Engineer: The target is a TfoX N-terminal domain-containing protein from Bythopirellula, possibly just one domain of it.

Target sequence: MFGGVCFMANGNMCVGAWKGSLVVRLARKKHDETQSETHVRPMDITGKVMRGWALVESAGIKSGSVLKSWVHRAAKFAELLPAK

Starting nanobody, numbered sequentially along the chain: EVQLQESGGGLVQAGGSLRLSCAASGRTFSILMMGWFRQAPGKEREFVAEIFSGLDNSYYADSVKGRFTISRDNAKNTVYLQMNSLKPEDTAVYYCAALGIRTLEYSYWGQGTQVTVSS

Computed backbone of the complex, before any changes:
């Protein structure tokens, strides 16, 4: 689905890749705040915006440390989800 | 467990090229990033390049930008470092390393491969 890359935490999808963008799962209540960040786009591959989820364009991941920061945010959120 | 094996090191004249390979085995699906580090005699190990396993995103130390290219072949679980326009200061032992999502730190390391660039 995500170009063959999907990283899970406790059975929940945490981070992935889609057509050159990083896919992250974050809190629904922070959706609008996250979408205001530079190079962040809505996750809408189903034709509907999936609130909480975000696509981070390649230009928004300028360094390994920035990429790891996004992954860390997603992993922290995933720890709050029920295990599957 | 993830095991990493480097190959491709050797002696090359300044201005020349080498291509390093790093084959990963074991629980490779957990690898978020792979990278190359190097250590010259009497110096601390330094970052060279890294690549995210899910995208074409790659990142380089300033000293190698424009000369080195990191790439991956996911079917072979292998990462490459193409080193062009080599300089004597590139002489070092080159280590392949891997980083998983759980710790977000490079915790898997290869044994190293020697690269020697003669003037």
């Amino acid at each position: 689905m995500f170009g063959g890359v999907c990283f899970m935490a406790n059975g929940n999808m945490c981070v992935g890749a889609w057509k050159g963008s990083l896919v992250v799962r974050l809190a629904r209540k922070k959706h609008d705040e996250t979408q205001s960040e530079t190079h962040v786009r809505p996750m809408d591959i189903t034709g509907k915006v999936m609130r909480g989820w975000a696509l981070v364009e390649s230009a928004g991941i300028k360094s390994g440390s920035v990429l790891k920061s996004w992954v860390h945010r997603a992993a922290k959120f995933a720890e709050l989800l029920p295990a599957k | 467990e993830v095991q990493l094996q480097e190959s491709g090191g050797g002696l090359v004249q300044a201005g020349g090229s080498l291509r390093l390979s790093c084959a990963a085995s074991g629980r490779t699906f957990s690898i978020l990033m792979m990278g190359w580090f190097r250590q010259a005699p009497g110096k601390e190990r330094e970052f060279v390049a890294e690549i995210f396993s899910g995208l074409d995103n790659s990142y380089y130390a300033d000293s190698v930008k424009g000369r080195f290219t990191i790439s991956r072949d996911n079917a072979k679980n292998t990462v490459y470092l193409q080193m062009n326009s080599l300089k004597p200061e590139d002489t070092a032992v080159y280590y392949c390393a891997a980083l998983g999502i759980r710790t977000l730190e490079y915790s898997y390391w290869g044994q190293g491969t020697q690269v020697t660039v003669s003037s």

What does the site look like?

Analyst: It spans target strands carrying F7, C14, A17 and L22, nearby loops, and a helical surface bearing L67, K68, V71 and H72. Every structure and binding effect here is a computational judgment, not a measurement. Each variant is compared with the reference, the best design so far.

Engineer: Does F52M+G54K+L99R+L104F damage the interface?

Analyst: Yes, predicted binding suffers badly, and no reliable pose emerges. In the reference, binder F52 rests on target F7, L22 and L67, and binder L99 on target K68. Losing that ring or adding positive charge could hurt, but the causes are inseparable.

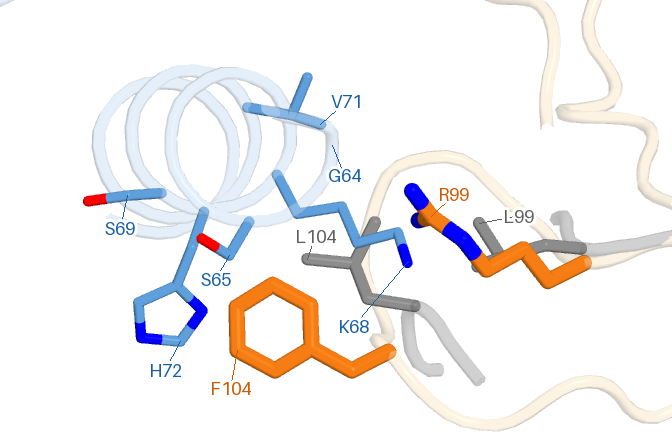
L104F and L99R overlaid on the earlier pose near target K68, V71 and H72, with old side chains gray, new ones orange and target residues blue. Each close-up shows one of several predicted models, with close polar atoms joined by dashes; some don't hold up in repeat predictions, and the text doesn't count them.

Engineer: Does S53L make the binder stickier?

Analyst: Yes, it is predicted to be stickier and becomes the reference. Like serine, this CDR2 leucine only grazes target F7. Binder M33 gains target L67 while binder I101 loses target V71, so the benefit may be indirect.

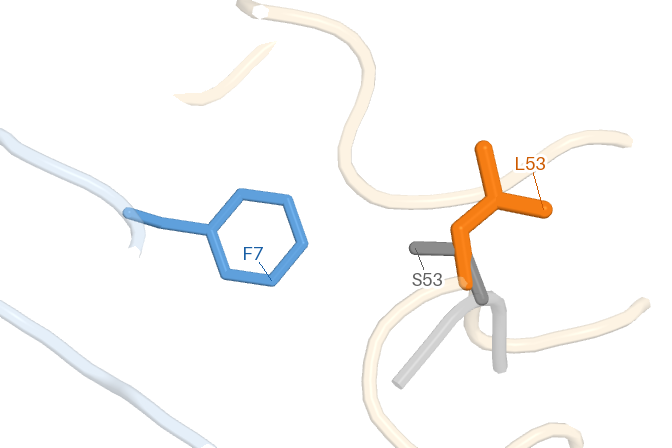
S53L beside target F7.

Engineer: Does E50D+L55T+Y59I+L104D enhance binding?

Analyst: No, computed binding drops sharply, with no dependable pose. Shortening binder E50 may break its salt bridge to target K68, isoleucine cannot make Y59's hydrogen bond to the target I61 backbone, and positions 55 and 104 lose greasy leucines. Any could contribute.

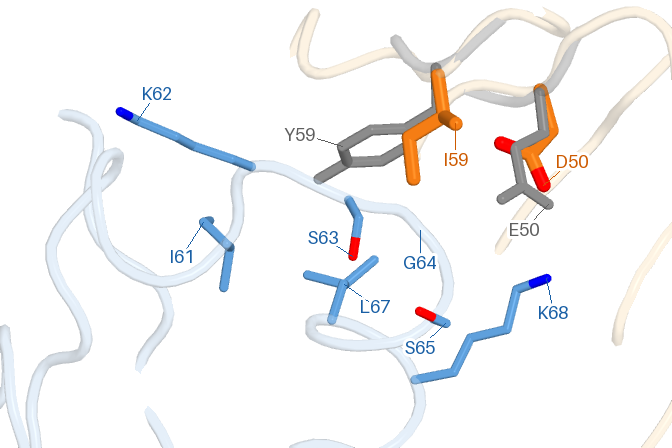
Y59I and E50D overlaid on the earlier pose near target I61 and K68.

Engineer: Should I prioritize G54Y?

Analyst: No, predicted binding falls. Glycine in CDR2 skims target V5, F7 and A17. Tyrosine settles against V5 and F7, and binder N57 gains a hydrogen bond to the target I61 backbone, so the contacts don't explain the loss.

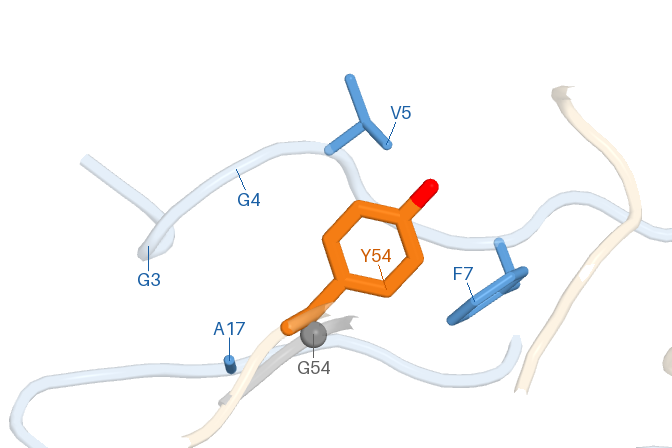
G54Y near target V5, F7 and A17.

Engineer: Does G54T harm the interface?

Analyst: Yes, binding likely suffers. Threonine leans on target A17, and binder F52 loses target F7, despite new binder contacts with target F2. Branching close to the backbone may suit this spot poorly.

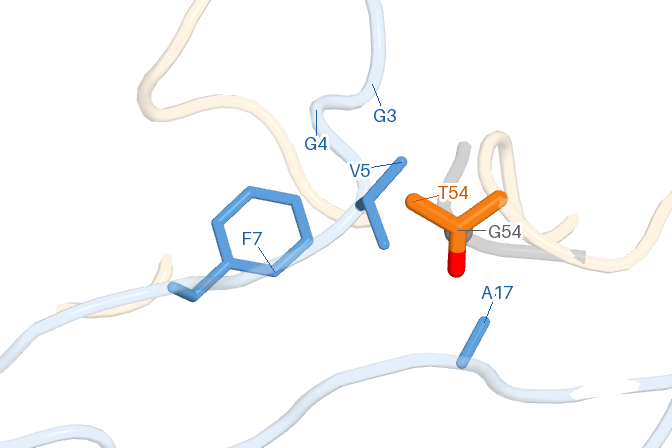
G54T near target F7 and A17.

Engineer: Is L53Y+N57S+L99Q+L104V stickier?

Analyst: No, it is modelled as far less sticky. Binder Q99 only brushes target K68, and V104 keeps target H72 but loses V71 and A75. Thinner hydrophobic cover on the helix may contribute, though no mutation is isolated.

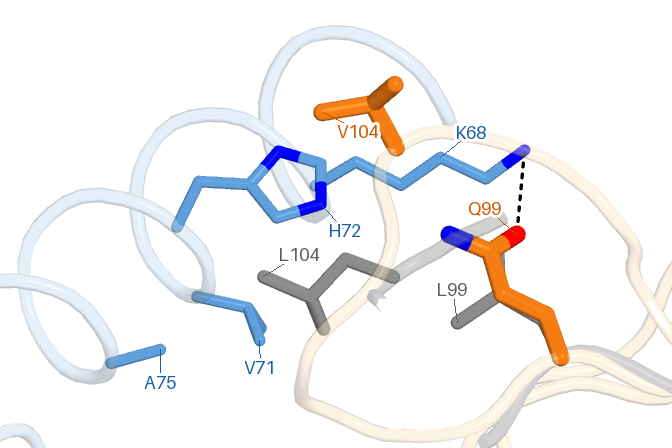
L104V and L99Q near target K68, V71, H72 and A75.

Engineer: Does G54L enhance binding?

Analyst: No, predicted binding is essentially unaltered, so the reference stays. Leucine spreads across target V5, F7, V15, G16 and A17, but binder F52 loses F7. The gain and loss may cancel.

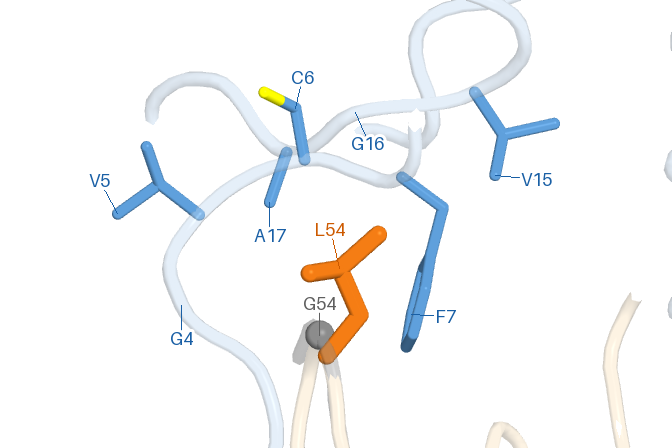
G54L near target V5, F7, V15, G16 and A17.

Engineer: Should I prioritize I101L?

Analyst: There is no particular reason to, as expected binding is unchanged. This CDR3 residue keeps target C14 and adds F7 and A9. Either hydrophobic shape appears acceptable.

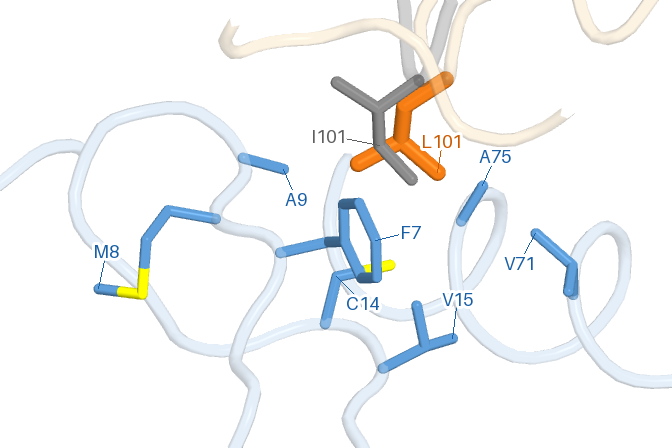
I101L near target F7, A9 and C14.

Engineer: Does F52Y+N57D+Y59F+L104Y damage the interface?

Analyst: Yes, severely in the prediction, which finds no trustworthy pose. Binder position 52 gains a hydroxyl in hydrophobic surroundings, while 59 loses the one that probably bonds to the target I61 backbone. Both are plausible costs, confounded by the other mutations.

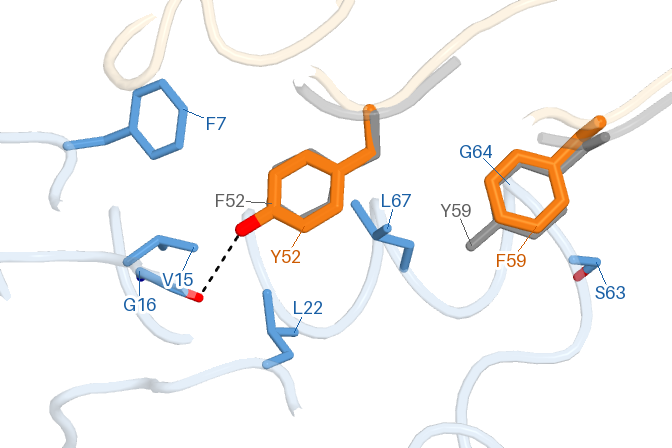
Y59F and F52Y overlaid on the earlier pose near target F7, L22 and L67.

Engineer: Does Y106H make it stickier?

Analyst: No, it is likely less sticky. Both CDR3 rings merely graze target K68. Binder L55 loses target L22 while binder R102 gains a hydrogen bond to target N10, leaving the cause unclear.

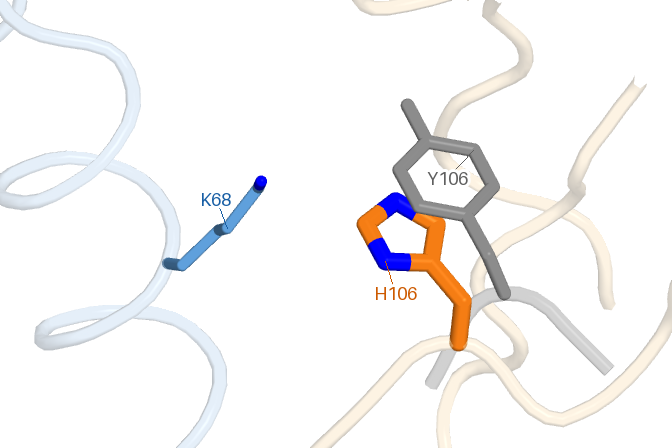
Y106H beside target K68.

Engineer: Does M33L+G54F+N57R+I101L enhance binding?

Analyst: No, it reduces computed binding. Binder R57 hydrogen-bonds to target S58 and the I61 backbone, but binder L33 lacks methionine's contact with target L67. Binder F54 occupies target F7 and L22 while F52 loses both, suggesting the rings compete.

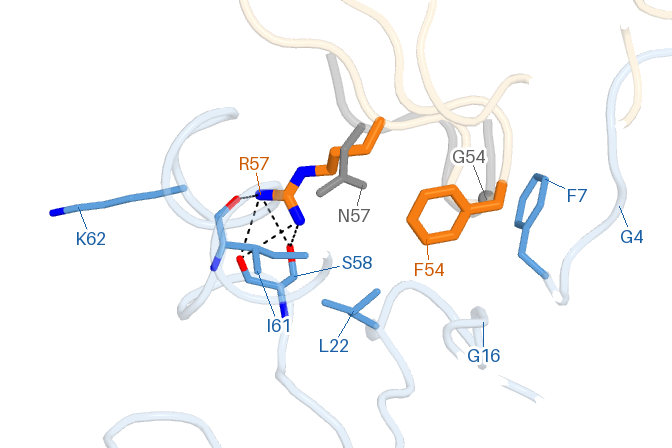
G54F and N57R near target F7, L22, S58 and I61.

Engineer: Should I prioritize M33F?

Analyst: Yes, predicted binding rises, and this becomes the reference. The CDR1 residue touches target L67 and K68 both before and after. A flat, rigid ring may cover the leucine and the lysine's hydrocarbon stem better.

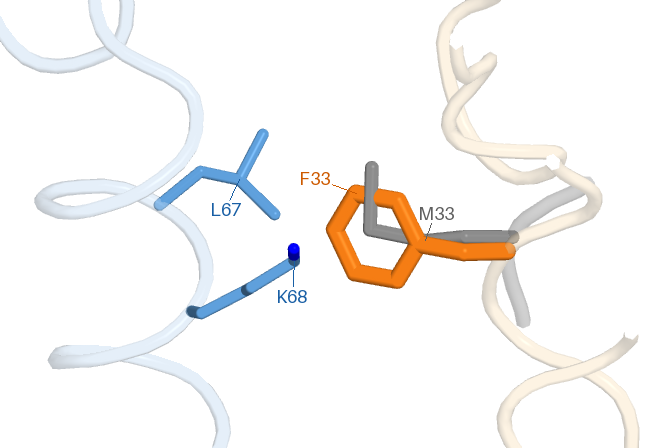
M33F beside target L67 and K68.

Engineer: Does L104M hurt the interface?

Analyst: Yes, binding is expected to suffer. The CDR3 methionine adds target V71 to leucine's H72 contact, but binder I101 loses target F7. That exchange may be unfavorable in this background.

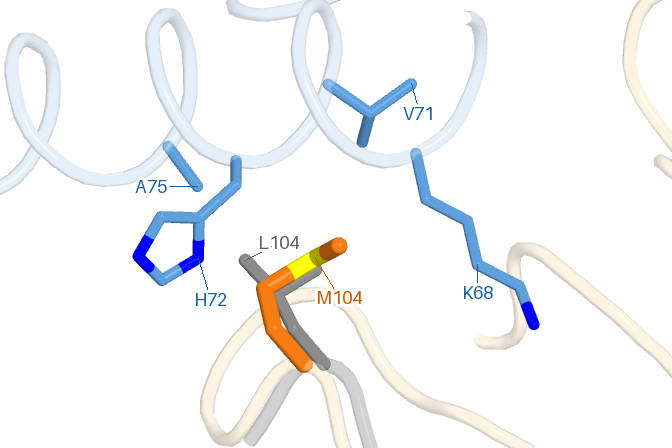
L104M near target V71 and H72.

Engineer: Is L55Y+N57Y+Y59R+L104M stickier?

Analyst: No, it is predicted to be much less sticky, and the pose moves. Binder Y55 trades leucine's patch on target A17, G20, S21 and L22 for I61. Binder R59 loses tyrosine's backbone hydrogen bond and sits near target K68, where like charges probably repel.

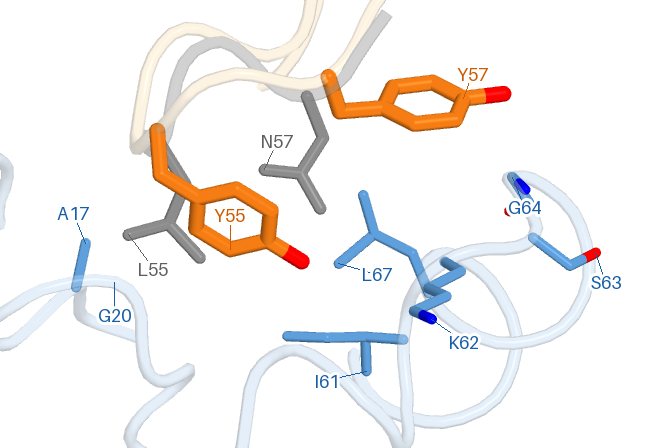
L55Y and N57Y near target A17, I61, G64 and L67.

Engineer: Does F33L+G54A+I101L+R102I enhance binding?

Analyst: No, modelled binding declines. Leucine at binder 33 again misses target L67, and binder F52 loses target F7 as A54 meets it. Either might matter, while binder position 102 has no stable contact before or after.

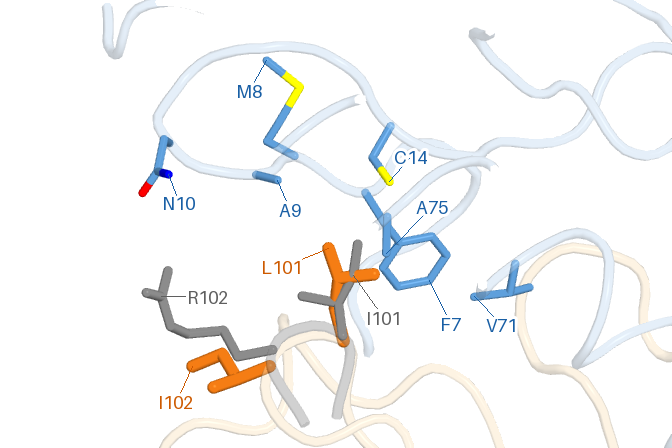
I101L and R102I near target F7, A9 and C14.

Engineer: Should I prioritize L32V+G54L+L55M+L104M?

Analyst: Yes, computed binding rises, making this the reference. Binder V32 retains target F7, L54 covers the target strands, M55 adds target I61, and M104 adds target K68 and V71. Binder F52 keeps F7 this time and gains V71. Earlier, G54L alone was neutral and L104M unfavorable, so the gain may come from the other mutations or from their combined fit.

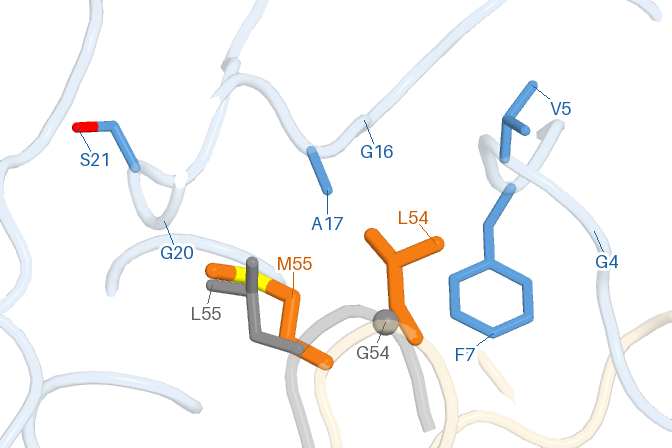
L55M and G54L near target V5, F7, A17 and S21.

Engineer: Does L99R damage the interface?

Analyst: Yes, binding likely suffers. Leucine in CDR3 lies against target K68, whereas arginine only skims it, and binder M104 loses target K68 and V71. A positive side chain probably makes a poor neighbor for that lysine.

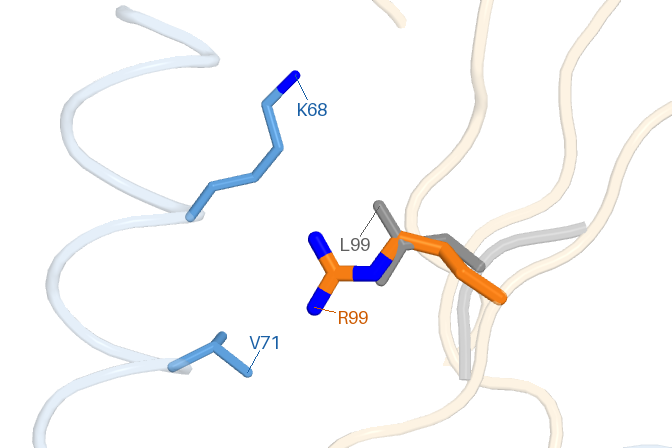
L99R near target K68 and V71.

Engineer: Does Y59W make it stickier?

Analyst: No, it is predicted to be about equally sticky, so tyrosine stays. Tryptophan keeps the contacts with target K62, S63, G64 and L67, and its backbone hydrogen bond goes to K62 instead of I61. Either aromatic donor seems to serve.

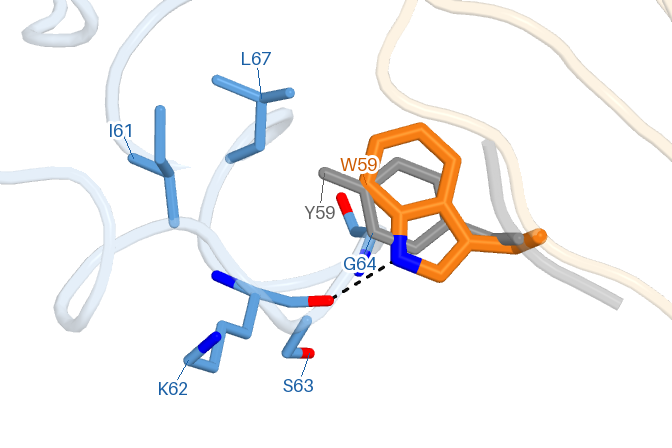
Y59W near target I61, K62, G64 and L67.

Engineer: Does F52I enhance binding?

Analyst: No, it lowers predicted binding. Isoleucine keeps target F7 and L67 but loses L22 and V71, and binder M55 loses target L22 and I61. The smaller side chain apparently cannot bridge strands and helix as fully.

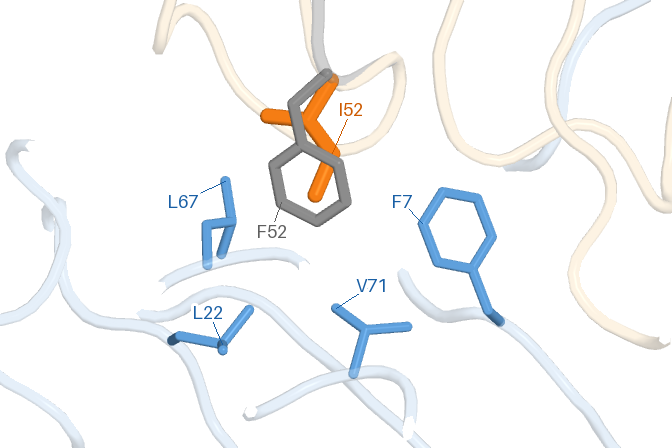
F52I near target F7, L22, L67 and V71.

Engineer: Which design is best overall?

Analyst: The one carrying L32V+M33F+S53L+G54L+L55M+L104M, with a confidently modelled interface and far better predicted binding than the start.

Final sequence: EVQLQESGGGLVQAGGSLRLSCAASGRTFSIVFMGWFRQAPGKEREFVAEIFLLMDNSYYADSVKGRFTISRDNAKNTVYLQMNSLKPEDTAVYYCAALGIRTMEYSYWGQGTQVTVSS

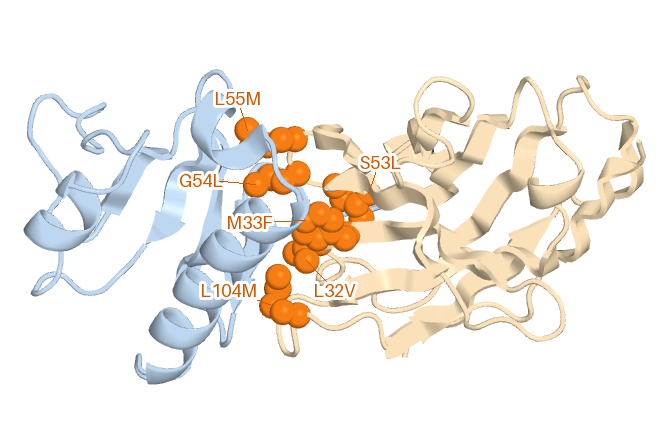
The final complex, with the target pale blue, the binder pale orange and side chains that differ from the start as orange spheres.

Engineer: What does this target want from a binder?

Analyst: The predictions favor broad hydrophobic coverage with a few polar anchors. Phenylalanine at binder 52 bridges target F7, L22, L67 and V71, and another at 33 covers target L67 and K68. Binder 59 suits an aromatic donor to the target backbone. Around target K68, they favor keeping binder L99 and the E50 salt bridge, although E50 is never changed alone.

Leucine is favored at binder 53, which ends up against target F2 along with several framework residues, and either isoleucine or leucine fits at 101. Binder V32, L54, M55 and M104 are supported only as a set.

The predictions disfavor positive charge beside target K68, isoleucine at binder 52, tyrosine or threonine at 54, and histidine at 106. Extra contacts are no guarantee of better predicted binding, especially when a neighboring residue loses its own.